# Editing a nanobody against a Parcubacteria carbonic anhydrase

The starting design is a 114-residue nanobody that sits against a largely helical face of a carbonic anhydrase from the Parcubacteria group.

Target: MSHVCSSLLMHCMDFRFGQAIKDFMSQKNLMNDADMVAMAGSAKNLVNPETRDFALKQIEISKTLHSTKTIHLMNHTDCGGYGGRQAFADEQAEYDKLTGDLKEARELITDQWPDLEVKLWLCKIGQADGQSTFAFETIE

Starting nanobody: QVQLVESGGGLVQAEGSLRLSCLVSGDILKDAAAGWYRQAPGKQREFVARIISEAYINYADSVRGRFTISKDNSKKTLYLQMGSLQPEDTAVYYCRLLVSSTYWGQGTQVTVSS

Predicted starting complex, target first:
Amino acid sequence: MSHVCSSLLMHCMDFRFGQAIKDFMSQKNLMNDADMVAMAGSAKNLVNPETRDFALKQIEISKTLHSTKTIHLMNHTDCGGYGGRQAFADEQAEYDKLTGDLKEARELITDQWPDLEVKLWLCKIGQADGQSTFAFETIE
Amino acid sequence: QVQLVESGGGLVQAEGSLRLSCLVSGDILKDAAAGWYRQAPGKQREFVARIISEAYINYADSVRGRFTISKDNSKKTLYLQMGSLQPEDTAVYYCRLLVSSTYWGQGTQVTVSS
């Protein structure tokens, strides 16, 4: 049996994501074709010195053992690993930090493994009609 | 306030050697993913070398085997040892630190004559 997949998806462990992550993976044709890494704070782990080597090791393992070519990094709003929404002065400050860490993480990955493609995502968690909503944005 | 000051550039003959230094004015080098970039006239800035940790060191293909990145946390200094220099290595070399924020130095000129 082949042990290959196209991608790795790194996302936050936040429990609100259960179905939303499955729906995202289905929409992107990642089901059964992506290594899944759920870490508190997601991309923060790639820029935090204490967690950085461990997070990079997950990517290295995926690349070397499963021939992964694409890394999907996803942060989300109201993330406990970043102190929640209340840790920020406003939505723009939160957006800038979450996307800044994604971009910084992409740079580290592509400098280490130039043959990997890195796609960045922000999931905005909101509320509509008493239910959580999830909007996925590509970050350039 | 953090400042990065490059030094050690200059004019050198082809096949020569230089060692660049980047002095870091804060106590952040030990935690930083640290690297060197260069920009030749009319070209985009390009990656040269990065040391994230002892386990993750990488070089651009064009310099692999000729350049060595290292850091000395006690001296708060990032180094780039450049050997077998060629005219194509002529550029302004910048150090860069990545730790919660990105910090750049002002650059040091390296000119390799044929």

Residues are numbered sequentially along each chain, not by an antibody scheme. The structures are computed rather than measured, so read every effect on binding as a prediction.

The nanobody's CDR2 lies across the target's Arg52, Asp53, Leu56 and Gln112, while CDR1 reaches Pro49 and Arg52. CDR3 meets the target helix bearing Glu104, Glu107 and Leu108, and framework residues Tyr37 and Phe47 contact that helix's Asp111. Each round edits the incumbent, the best design so far.

## 1. What does asparagine do at position 56?

Tyr56Asn is predicted to diminish binding. The CDR2 tyrosine rests against the target's Asp53, Leu56, Gln112 and Trp113, and hydrogen bonds to Glu60 and the Lys57 backbone. Asparagine probably lacks the reach to replace it, though the variant cannot be placed reliably.

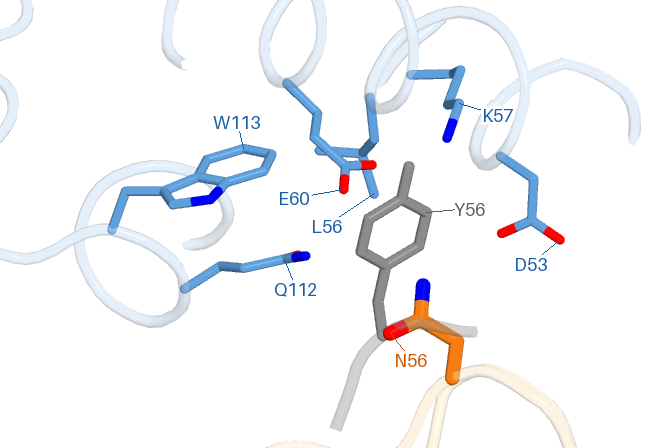
Tyr56Asn near the target's Leu56, Glu60 and Trp113, with the old side chain gray, the new one orange and target residues blue. The close-ups each come from a single predicted structure, whose polar contacts are dashed; only those that persist from model to model count as bonds in the text.

## 2. How does threonine fare at position 57?

Ile57Thr leaves predicted affinity about the same. Either side chain at this CDR2 position only grazes the target's Gln112. Elsewhere, the binder's Arg96 and Thr102 gain polar contacts with the target's Glu104, to no net benefit. The starting design stays.

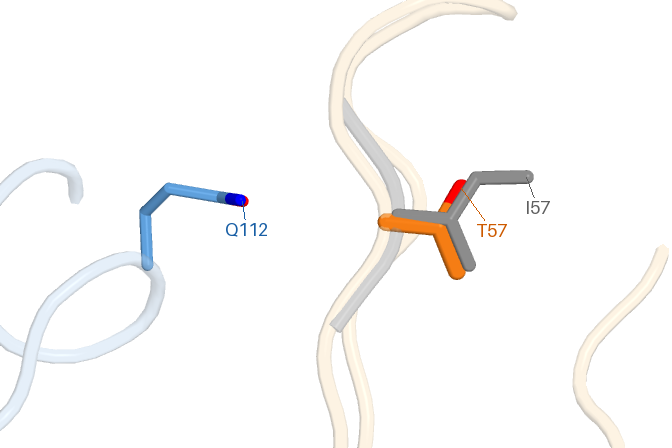
Ile57Thr beside the target's Gln112.

## 3. What happens with alanine at 56?

Predicted affinity falls sharply with Tyr56Ala, and no dependable pose emerges. A methyl group can neither cover the target's Leu56 and Trp113 nor hydrogen bond to Glu60, which likely explains the loss.

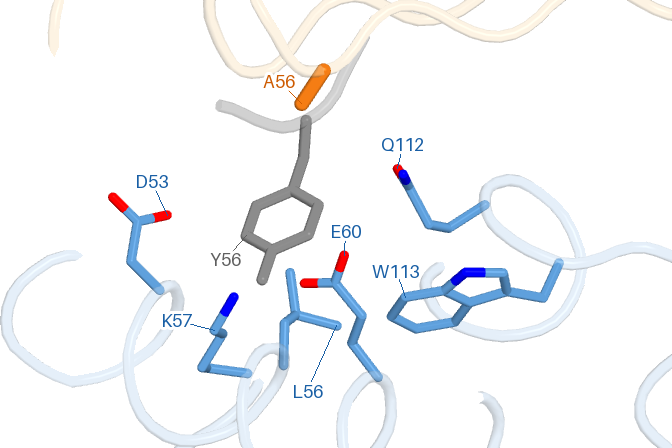
Tyr56Ala with the target's Leu56, Glu60 and Trp113.

## 4. How does CDR1 take a glutamine?

Ala32Gln ranks far worse. The alanine only brushes the target's Arg52, and the variant's placement is uncertain, so the contacts offer no explanation. A longer side chain may disturb the loop's shape.

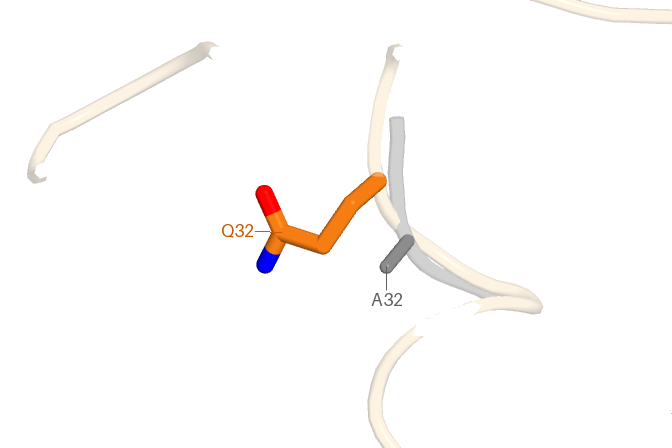
Ala32Gln, with no target residue near enough to draw.

## 5. What about an acid at 56?

Tyr56Asp is expected to reduce affinity greatly. The model settles on no clear arrangement, but the edit removes the ring and would put negative charge near the target's Asp53 and Glu60, inviting repulsion.

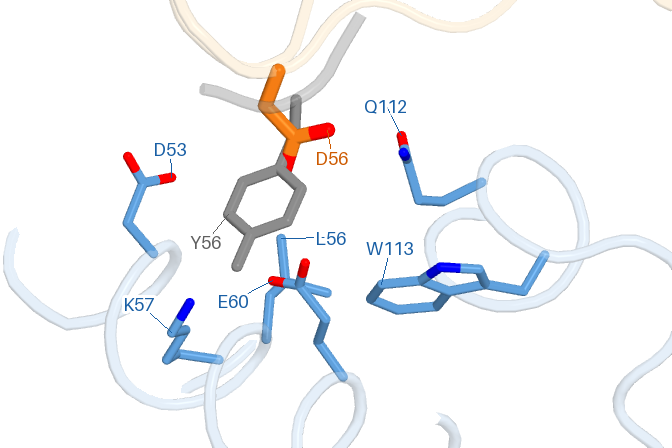
Tyr56Asp, overlaid on the earlier pose, near the target's Asp53, Leu56 and Glu60.

## 6. What does a ring do at position 58?

For Asn58Phe, the predicted effect is strongly negative. The CDR2 asparagine hydrogen bonds to the target backbone at Asp111 and Gln112. Phenylalanine's bulkier side chain cannot make those bonds, a plausible reason why the complex is no longer well defined.

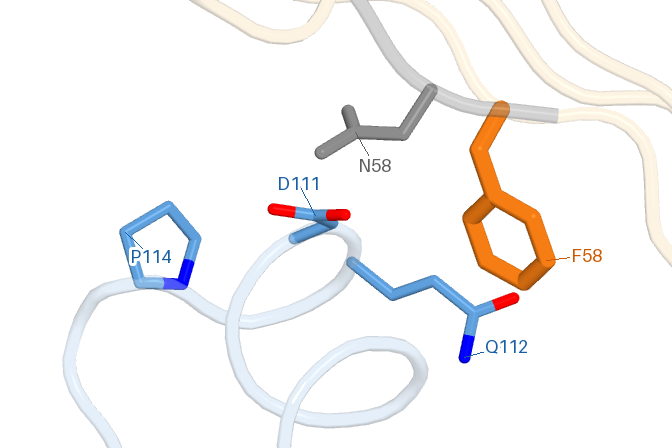
Asn58Phe by the target's Asp111, Gln112 and Pro114.

## 7. How does serine compare at position 52?

Ile52Ser ranks much worse and lacks a trustworthy pose. The CDR2 isoleucine nestles among the target's Arg52, Leu56 and Leu108, with a backbone hydrogen bond to Arg52. A small, polar serine would leave that greasy patch poorly covered.

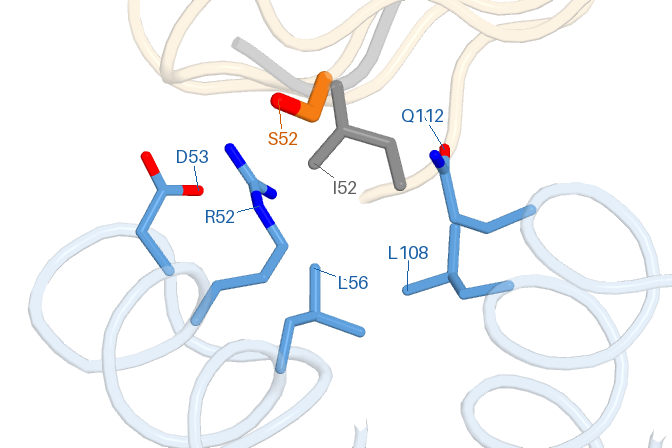
Ile52Ser, overlaid on the earlier pose, among the target's Arg52, Leu56 and Leu108.

## 8. What does tyrosine do at position 100?

Ser100Tyr is predicted to boost binding and becomes the incumbent. The CDR3 serine merely skims the target's Glu104. Tyrosine lies against the target's Asn48 and Pro49, hydrogen bonds to Asn48 and pairs backbone to backbone with Val47.

Nearby, the binder's Val99 picks up Pro49, while its Leu98 loses Leu108. The binder's Arg96 and Thr102 also engage Glu104, but they did so in round 2 without benefit, so the new hold on the target loop is the likelier cause.

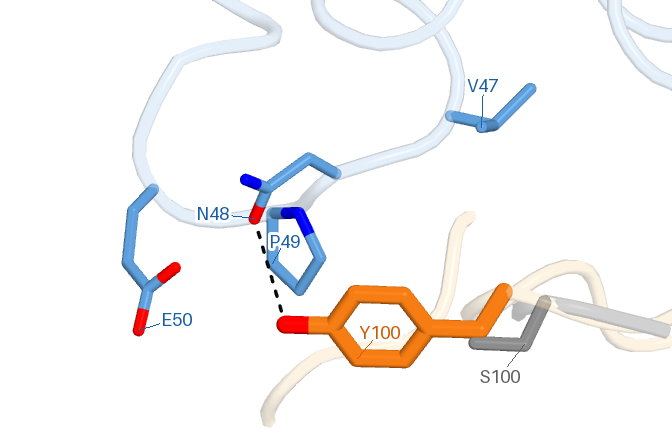
Ser100Tyr alongside the target's Val47, Asn48 and Pro49.

## 9. And tyrosine at position 96?

With Arg96Tyr, predicted affinity drops steeply and the binder's position becomes doubtful. The CDR3 arginine forms salt bridges with the target's Glu104 and Glu107, which a neutral ring cannot reproduce.

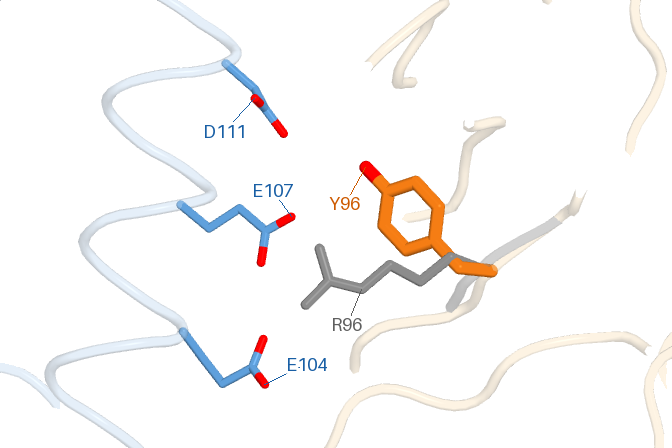
Arg96Tyr, overlaid on the earlier pose, facing the target's Glu104, Glu107 and Asp111.

## 10. What does a charge do at 52?

Ile52Glu is expected to reduce affinity substantially, and gives no reliable complex. Glutamate might seem a partner for the target's Arg52, but it would also sit against Leu56 and Leu108. Together with round 7, this suggests the site needs a hydrophobic side chain.

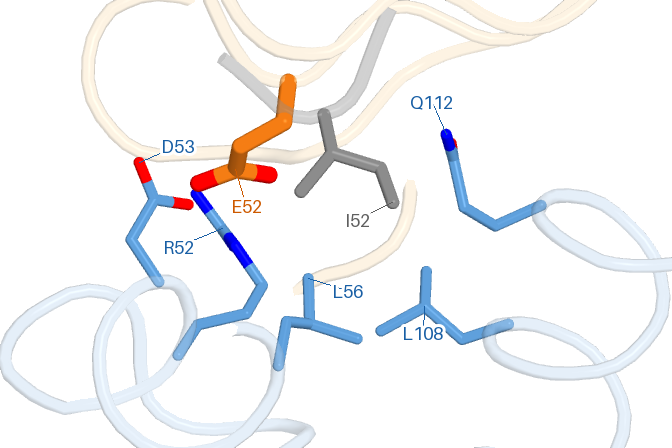
Ile52Glu, overlaid on the earlier pose, with the target's Arg52, Asp53, Leu56 and Leu108.

## 11. How does histidine fare at position 102?

Thr102His ranks far below the incumbent. The CDR3 threonine hydrogen bonds to the target's Glu104. A larger ring may not fit the same geometry, although the variant is modeled too uncertainly to tell.

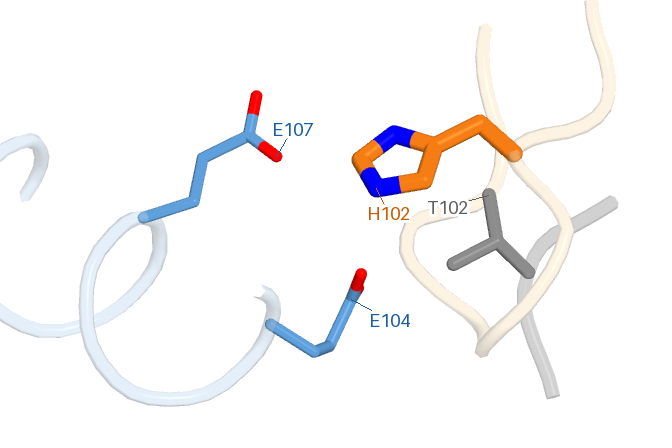
Thr102His near the target's Glu104 and Glu107.

## 12. What follows a charge reversal at position 50?

The predicted effect of Arg50Glu is large and negative. The CDR2 arginine leans on the target's Leu108 and forms a salt bridge with Asp111. Glutamate would face that acidic helix with a like charge, consistent with the lack of a convincing pose.

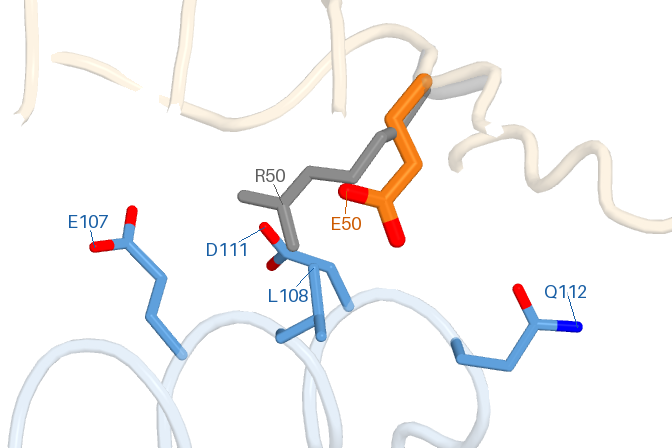
Arg50Glu, overlaid on the earlier pose, by the target's Glu107, Leu108 and Asp111.

## 13. What changes with phenylalanine at 56?

Tyr56Phe ranks worse. The ring still contacts the target's Asp53, Leu56, Gln112 and Trp113, but the hydrogen bonds to Glu60 and the Lys57 backbone vanish. A new bond from the binder's Arg50 to Gln112 does not compensate. Since the edit removes only the hydroxyl, that group appears to matter in its own right.

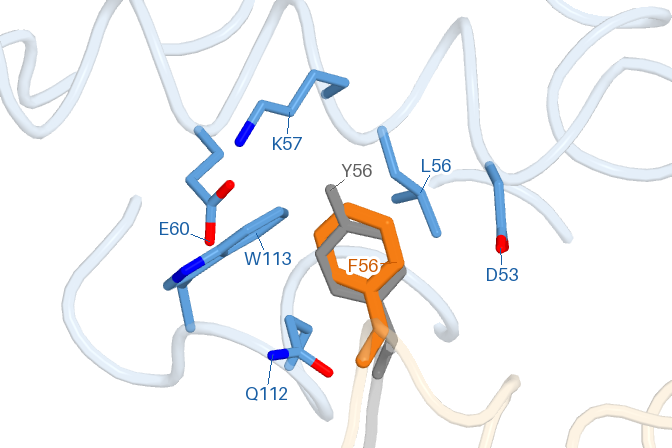
Tyr56Phe among the target's Leu56, Lys57, Glu60 and Trp113.

## 14. How does valine sit at position 33?

Ala33Val is predicted to diminish binding. This CDR1 position keeps its contact with the target's Arg52 and adds Leu108. However, the binder's Phe47, Arg50 and Val99 lose their packing against Asp111, Leu108 and Pro49, respectively. The added bulk may nudge the partners out of register.

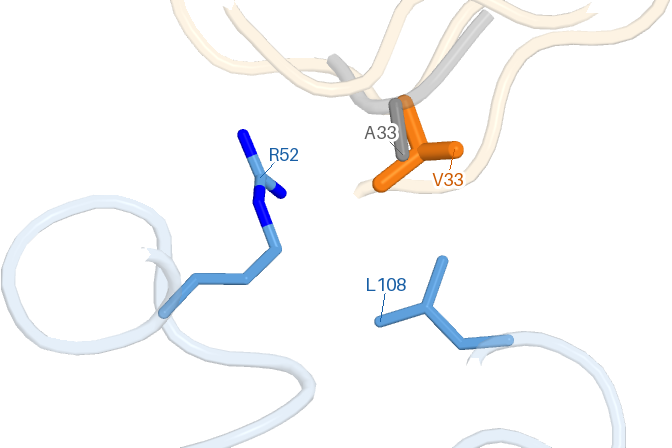
Ala33Val next to the target's Arg52 and Leu108.

## 15. What does tyrosine do at 57?

Predicted affinity rises sharply with Ile57Tyr, which joins Tyr100 in the new incumbent. Where isoleucine hardly reaches the target's Gln112, the tyrosine's backbone now hydrogen bonds to it. That alone scarcely explains so large a gain. The ring may help position CDR2 in a way threonine does not.

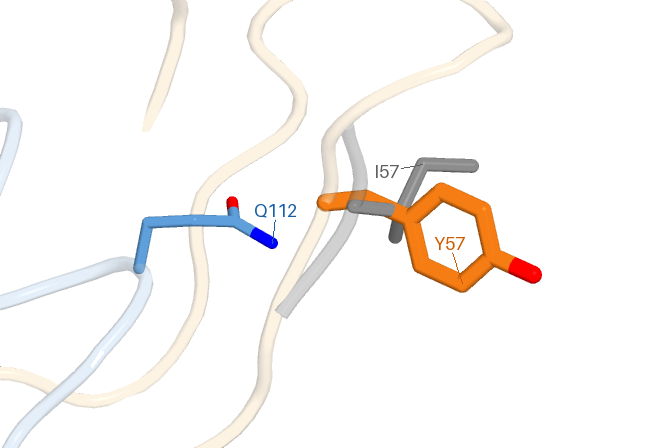
Ile57Tyr beside the target's Gln112.

## 16. And tyrosine at position 98?

Leu98Tyr is expected to reduce affinity markedly. Both side chains at this CDR3 position touch the target's Val47 and Glu104, but the surroundings shift. The binder's Val99 loses Pro49, Tyr100 loses its backbone bond to Val47, and Tyr56 loses its packing against Glu60. Despite a new salt bridge from the binder's Arg50 to Glu104, the ring seems to unseat CDR3.

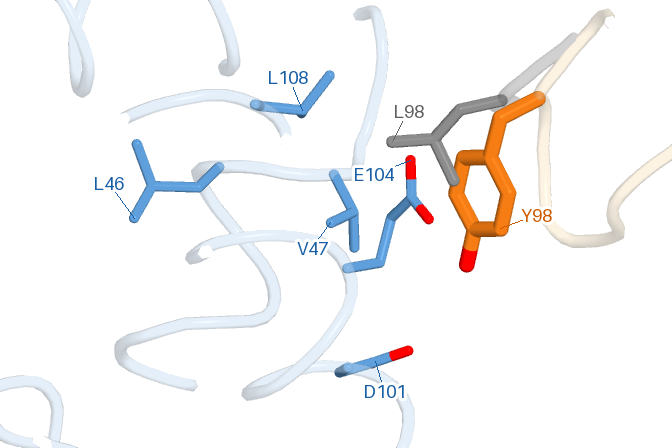
Leu98Tyr among the target's Val47, Glu104 and Leu108.

## 17. What does arginine do at 102?

Thr102Arg ranks far worse. Arginine looks a natural partner for the target's Glu104, yet it only rests against it, and the threonine's hydrogen bond is gone. New polar contacts from the binder's Tyr37 and Arg50 to Glu107 do not rescue it. As with histidine, a larger side chain appears to lose a well-placed bond.

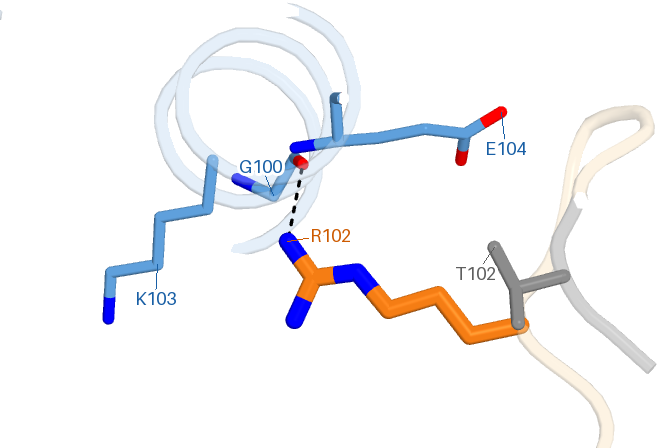
Thr102Arg near the target's Lys103 and Glu104.

## What this target wants

The best design is Ile57Tyr/Ser100Tyr, which ranks far better than the start and has a confidently modeled interface.

Final nanobody: QVQLVESGGGLVQAEGSLRLSCLVSGDILKDAAAGWYRQAPGKQREFVARIISEAYYNYADSVRGRFTISKDNSKKTLYLQMGSLQPEDTAVYYCRLLVYSTYWGQGTQVTVSS

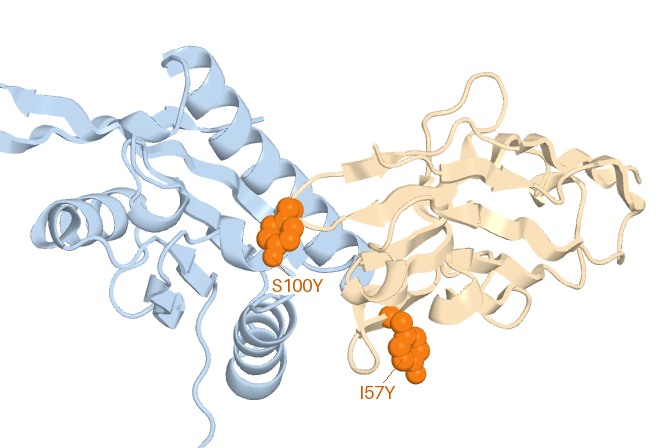
The final complex, with the target pale blue, the binder pale orange and the changed side chains as orange spheres.

In CDR2, the predictions favor hydrophobic Ile52 against the target's leucines, Tyr56 with both ring and hydroxyl, and Asn58 bonding to the target backbone. Tyrosine is also preferred at binder position 57, for less obvious reasons.

Along the target's acidic helix, they favor positive charge from the binder's Arg50 and Arg96, with compact Thr102 bonding to Glu104. The target's Val47–Pro49 stretch offers a further foothold, which Tyr100 takes through packing and hydrogen bonds.

The modeled results argue against acids at binder positions 50, 52 and 56, smaller side chains at 52 and 56, and added bulk at 32, 33, 58, 98 and 102. Both predicted gains come from tyrosines at lightly engaged positions, where the main existing contacts survive.